Researcher: The target is a HEPN domain-containing protein from a Candidatus Bathyarchaeota archaeon, possibly just one domain of it.

Target sequence: MSEAKPSGDDYLFEIAVFLATSALNCMDEPHLYGPFRLLDALSKIVDLPKYAPCLKEDPFLQRIKAIVDEKKFLIMYNVEEFRRAIDEVVKMLAKELKRRYLETSDKEK

Starting nanobody: QVQLQESGGGLVQAGGSLRLSCAASGNISSSNLMGWYRQAPGKEREFVAAIYGGDSKNYADSVKGRFTISRDNAKNTVYLQMNSLKPEDTAVYYCASLLNEYWGQGTQVTVSS

Structure prediction before any mutation:
Amino acid sequence: MSEAKPSGDDYLFEIAVFLATSALNCMDEPHLYGPFRLLDALSKIVDLPKYAPCLKEDPFLQRIKAIVDEKKFLIMYNVEEFRRAIDEVVKMLAKELKRRYLETSDKEK
Amino acid sequence: QVQLQESGGGLVQAGGSLRLSCAASGNISSSNLMGWYRQAPGKEREFVAAIYGGDSKNYADSVKGRFTISRDNAKNTVYLQMNSLKPEDTAVYYCASLLNEYWGQGTQVTVSS
Repeated sequence: MSEAKPSGDDYLFEIAVFLATSALNCMDEPHLYGPFRLLDALSKIVDLPKYAPCLKEDPFLQRIKAIVDEKKFLIMYNVEEFRRAIDEVVKMLAKELKRRYLETSDKEK
Repeated sequence: QVQLQESGGGLVQAGGSLRLSCAASGNISSSNLMGWYRQAPGKEREFVAAIYGGDSKNYADSVKGRFTISRDNAKNTVYLQMNSLKPEDTAVYYCASLLNEYWGQGTQVTVSS
């Protein structure tokens, strides 16, 4: 792999390739590979600002990435905790989405 | 189907080192996430280390800093470098692909005091 970082456009294209090939591969893989690949994609999306300077890093999403990068390996030895980790990430995102929506709605009033 | 073959086990004194190898053959499209597990007599099989993609790695707390997992994609081979071995590392070591659908036969590691 080249030492040079991809551009933001190249990185986005790589994520598209990752998602499409993952969807195809999941047709023939054990079903838990799906959640694992989706968490990996989430982690890649959080990194987008590193390759596209016009985007600002999001501290909340950086916390999500840290959790995901560590907890995805639970699939190897503790599927129940893997499920709980996913559930927690979903809850964190949903709570933060509601907070951001309510903030925007208050400003529009 | 994926076939996995472990090698590199043996008898070693405490403080010593061993390198385990896991060669994969067959349809390896599902082998991107690989791991090492171990089972001591009378105990449940436990996770040791995993490698995903190019160089994403994860270790059980009991082996962090002493064991290193690595991969040679050209040879379809995953390695476990075990340093500073302790008697409690004595076990049969198994290589496995994602979700334990494919396992090797195991290689014995014995660490004498």

What is the site like?

Modeller: It is mostly helical, with exposed hydrophobic side chains among charged ones. Numbering runs sequentially along each chain, without an antibody scheme. All structures and binding effects here are computed, not measured.

Researcher: The first trial changes the binder's CDR3, where L99 packs on target P30, L32 and I75, and E101 grazes P30. Do L99I and E101S raise binding?

Modeller: They don't; predicted binding falls sharply, and no reliable pose emerges. Isoleucine's branching near the backbone may fit this hydrophobic patch poorly, but either change could be responsible.

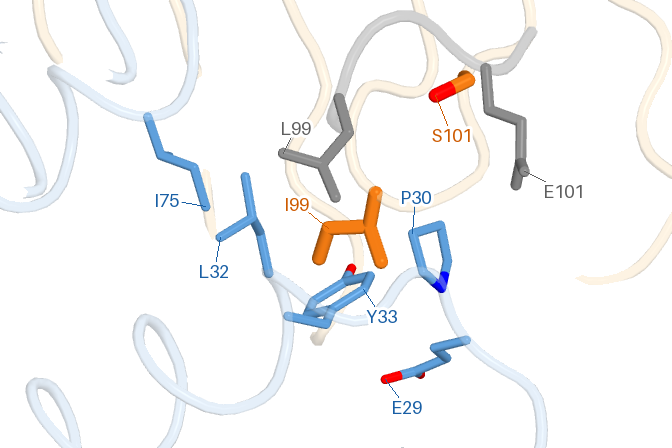
L99I and E101S near target P30, L32 and I75, with old side chains gray, new ones orange and target residues blue. Throughout, dashed lines are the polar contacts of just the one model drawn; some don't hold up in repeat predictions, and the text doesn't count them.

Researcher: In CDR1, S30 brushes target E29 and Y33, and G35 brushes target M76. Is S30N with G35V expected to enhance or reduce affinity?

Modeller: To reduce it greatly, leaving no trustworthy pose. Valine may need room that glycine leaves free, though the pair isn't separated.

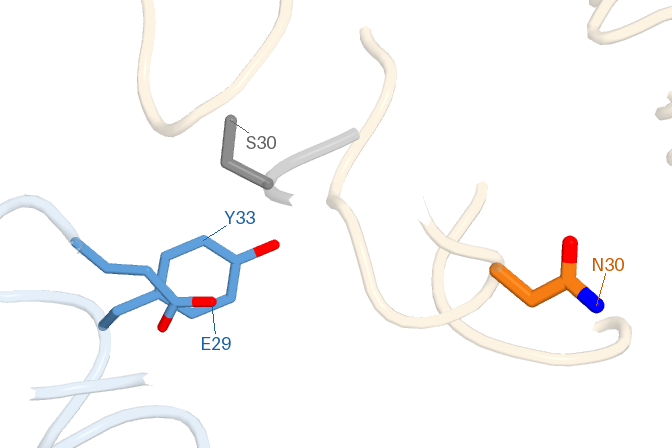
S30N beside target E29 and Y33.

Researcher: CDR2's Y52 packs on target F36, D40 and F73 and hydrogen-bonds to D40. How does binding shift with Y52P?

Modeller: Far downward in the prediction, with no dependable pose. Proline removes the aromatic ring and constrains the backbone, and either could unsettle the loop.

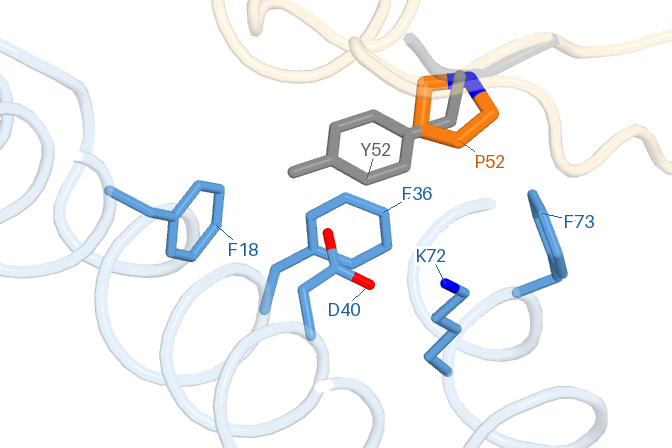
Y52P facing target F36, D40 and F73.

Researcher: Nearby, binder S56 only skims target K72 and F73. Can Y52F with S56N out-bind the starting design?

Modeller: Yes, it is predicted to, and it becomes the working design. F52 keeps the tyrosine's packing and adds target F18, while N56 hydrogen-bonds to D40 and packs on F73. The amide seemingly takes over the lost hydroxyl's job, though neither change can claim the gain alone.

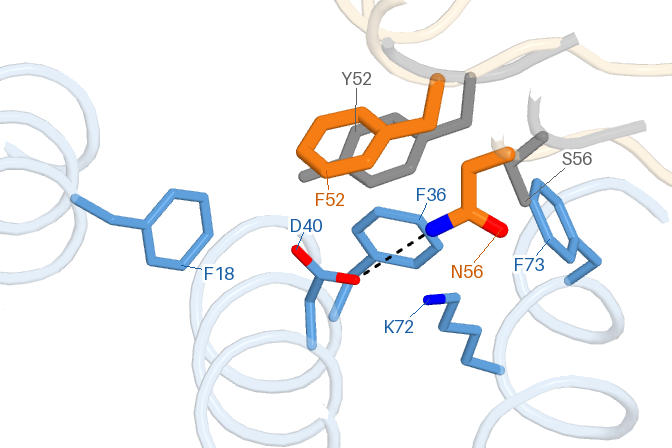
Y52F and S56N among target F18, F36, D40 and F73.

Researcher: CDR1's N32 has no lasting target contact. Does N32K bind better or worse than the working design?

Modeller: Neither; it is modelled as about the same, so N32 stays. The lysine forms a salt bridge with target E29 but sits near the positive R37, so attraction and repulsion may cancel.

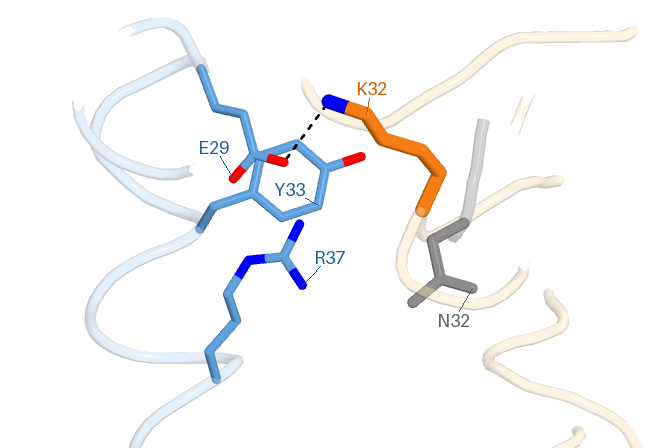
N32K with target E29 and R37.

Researcher: CDR1's S29 lightly touches target N25 and E29, and binder L99 now packs on target L32, Y33 and I75. Would S29H with L99D bind less well?

Modeller: Yes, less well, by prediction. H29 finds no steady partner, and D99 merely grazes target P30. Replacing leucine with a charge at a hydrophobic patch is the likelier cost.

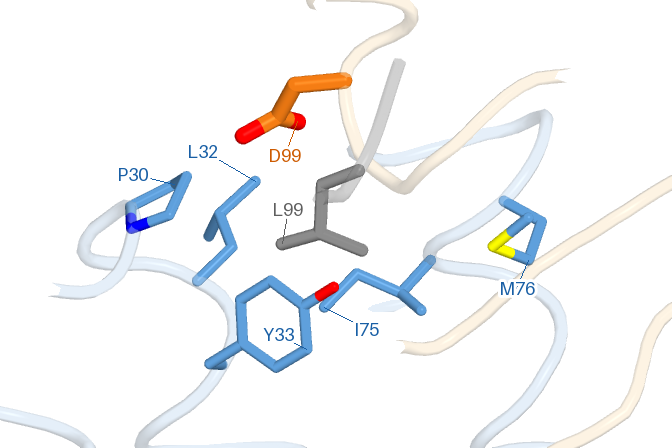
L99D near target P30, L32, Y33 and I75.

Researcher: CDR2's N58 hydrogen-bonds to target E70 and packs on F73. Say whether N58K raises binding.

Modeller: It doesn't; it lowers computed binding. K58 makes a salt bridge with E70 and still packs on F73, but binder F52 loses its packing on target D40. The longer side chain may disturb the loop's seating more than the charge pairing repays.

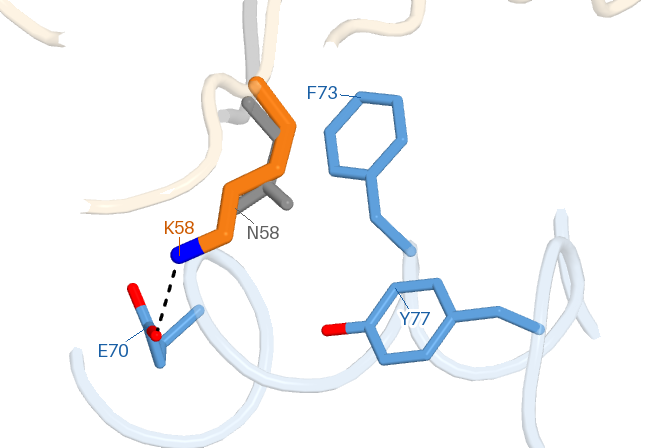
N58K beside target E70 and F73.

Researcher: CDR1's L33 packs on target Y33, F36, F73 and M76, and CDR2's A50 on the last two. Are L33M and A50I together expected to enhance or reduce affinity?

Modeller: To reduce it severely, and the pose becomes uncertain. Both changes are hydrophobic, so shape is the probable issue: this central patch may lack room for them.

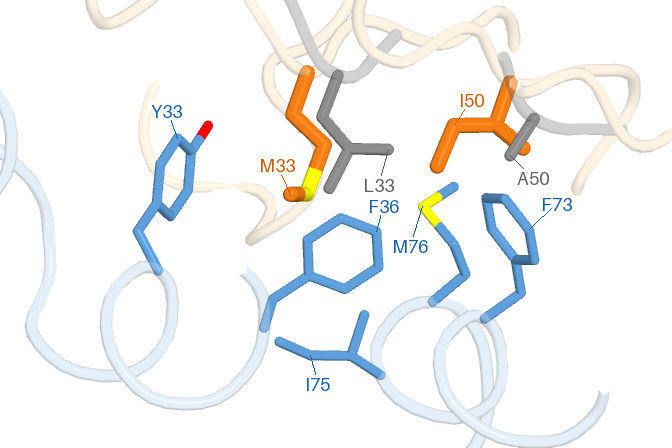
L33M and A50I against target Y33, F36, F73 and M76.

Researcher: Binder F52 rests on target F18, F36, D40 and F73, with N58 still at target E70 and F73. How does F52I with N58L shift binding?

Modeller: Steeply downward in the model, without a credible pose. The pair gives up both a flat ring and a hydrogen-bonding amide, and either loss could matter.

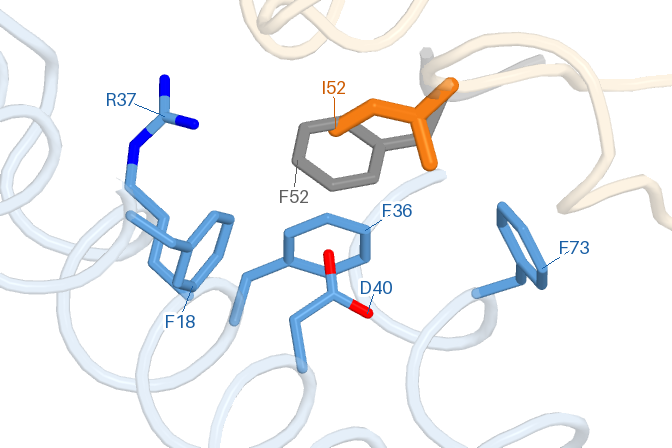
F52I near target F18, F36, D40 and F73.

Researcher: CDR3's L98 packs on target P30 and Y33. Can L98P out-bind the working design?

Modeller: Yes, the prediction improves, and L98P is carried forward. P98 packs on target M76, while binder N100 now packs on target P30 and Y33 and hydrogen-bonds to Y33. Binder Y37 and F52 lose some packing. Proline plausibly holds CDR3 in a shape that brings N100 into play.

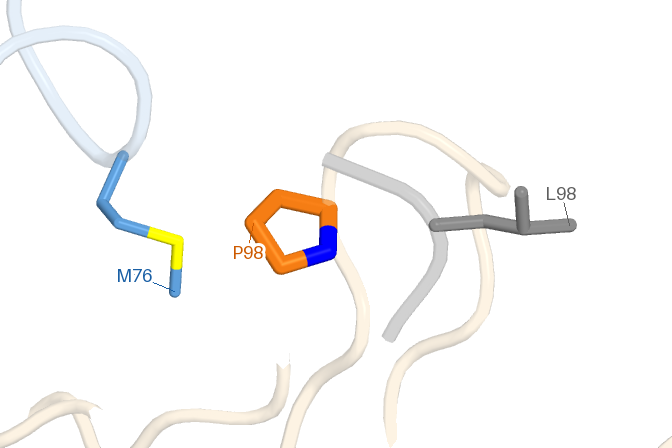
L98P beside target M76.

Researcher: With N100 placed that way, and binder N58 packing on target F73, does N58Y with N100I bind better or worse?

Modeller: Worse; predicted binding drops. Y58 packs on target E70 and F73, but I100 has no stable contact. Binder S30 and S97 pick up hydrogen bonds to target Y33, apparently without making up for N100.

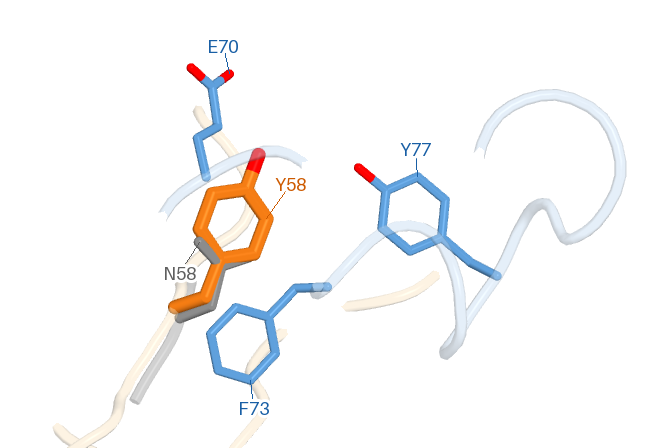
N58Y beside target E70, F73 and Y77.

Researcher: Would P98D with N100I bind less well, given that binder P98 sits on target M76 and N100 on target P30 and Y33?

Modeller: Yes, far less well in the model. D98 hydrogen-bonds to Y33, and I100 only brushes M76. This drop exceeds the previous one, which also involves N100I, suggesting that swapping proline for a charge adds its own cost.

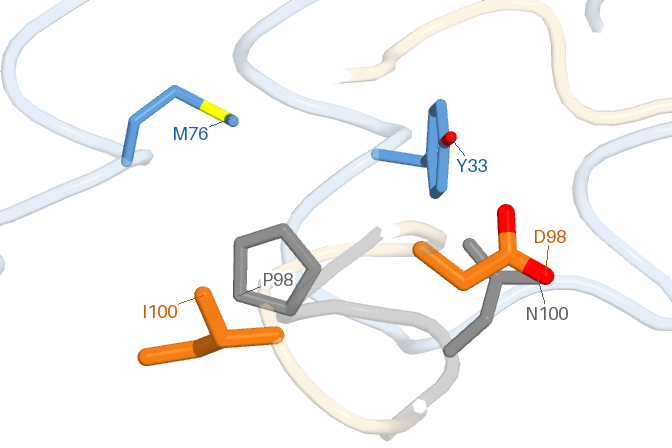
P98D and N100I near target Y33 and M76.

Researcher: Binder A50 packs on target F73 and M76, and N58 on F73. Do A50V and N58F raise binding?

Modeller: They don't; they are predicted to lower it. V50 keeps alanine's partners and F58 reaches target E70, F73 and Y77, while binder F52 loses target R37. Added bulk may displace CDR2 despite the broader contact.

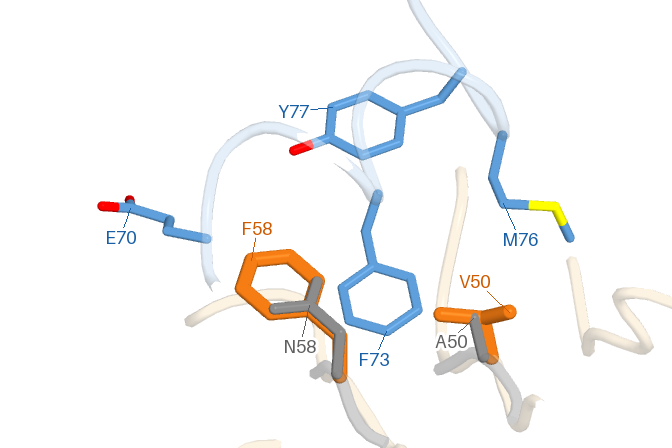
A50V and N58F among target E70, F73, M76 and Y77.

Researcher: Binder F52 now packs on target F36 and R37, and P98 on target M76. Is F52I with P98S expected to enhance or reduce affinity?

Modeller: To reduce it. I52 packs on F36 and F73, and S98 hardly reaches target P30 and Y33. Binder N56 loses its hydrogen bonds to target D40 and K72, and N100 its packing on P30. The ring and the proline may each position their neighbours.

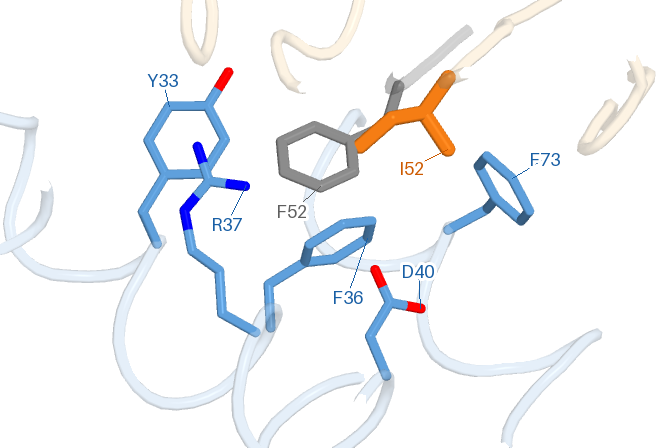
F52I near target F36, R37 and F73.

Researcher: Binder N58 still lies against target F73, and N100 against target P30 and Y33, hydrogen-bonding to the latter. How does N58G with N100H shift binding?

Modeller: Upward in the prediction, so both join the working design. G58 scarcely meets F73, and H100 keeps the asparagine's packing and hydrogen bond. Binder F52 gains target Y33, and L99 gains P30. Less bulk at 58 or a polar ring at 100 may let the loops settle, but the credit can't be divided.

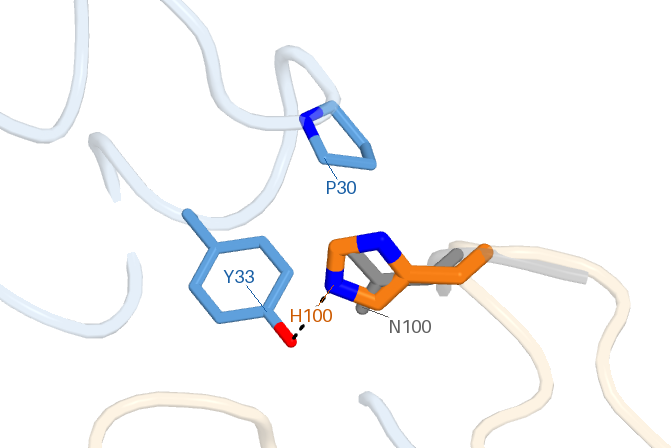
N100H with target P30 and Y33.

Researcher: Binder F52 now packs on target Y33, F36 and R37. Can F52H out-bind the working design?

Modeller: No, it is a predicted tie, so F52 stays. H52 packs only on F36, and the contacts don't explain why that costs so little. Perhaps a flat ring against F36 is what counts.

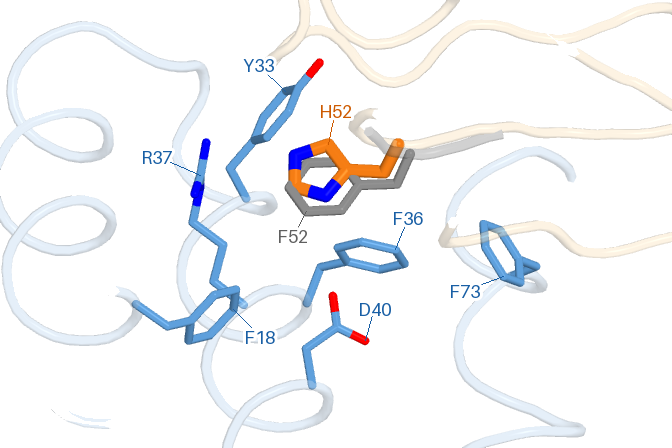
F52H facing target Y33, F36 and R37.

Researcher: Which design is best overall, and what does this target want?

Modeller: The best carries Y52F, S56N, N58G, L98P and N100H. It is predicted to bind far better than the start, with a confidently modelled interface.

Final sequence: QVQLQESGGGLVQAGGSLRLSCAASGNISSSNLMGWYRQAPGKEREFVAAIFGGDNKGYADSVKGRFTISRDNAKNTVYLQMNSLKPEDTAVYYCASPLHEYWGQGTQVTVSS

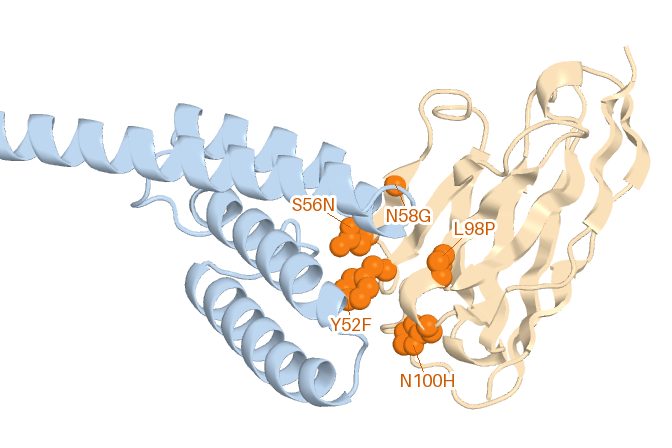
The final complex, with the target pale blue, the binder pale orange and the changed side chains as orange spheres.

The predictions favor close-fitting hydrophobic cover for target F36, F73 and M76, with leucine at binder 33, alanine at 50 and an aromatic ring at 52. In the framework, F47 packs on target M76 and Y77, and Y37 hydrogen-bonds to M76's backbone. At the polar edge, binder N56 hydrogen-bonds to target D40 and K72. In CDR3, they favor proline at 98, leucine at 99 against target P30, L32, Y33 and I75, and a side chain at 100 that can both pack on and hydrogen-bond to Y33.

They disfavor larger residues at binder 35, 50 and 58, non-aromatic ones at 52, aspartate at 98 or 99, and isoleucine at 99 or 100, although most of that evidence comes from paired changes. Neither added salt bridge improves predicted binding, so fit appears to matter more here than extra charge.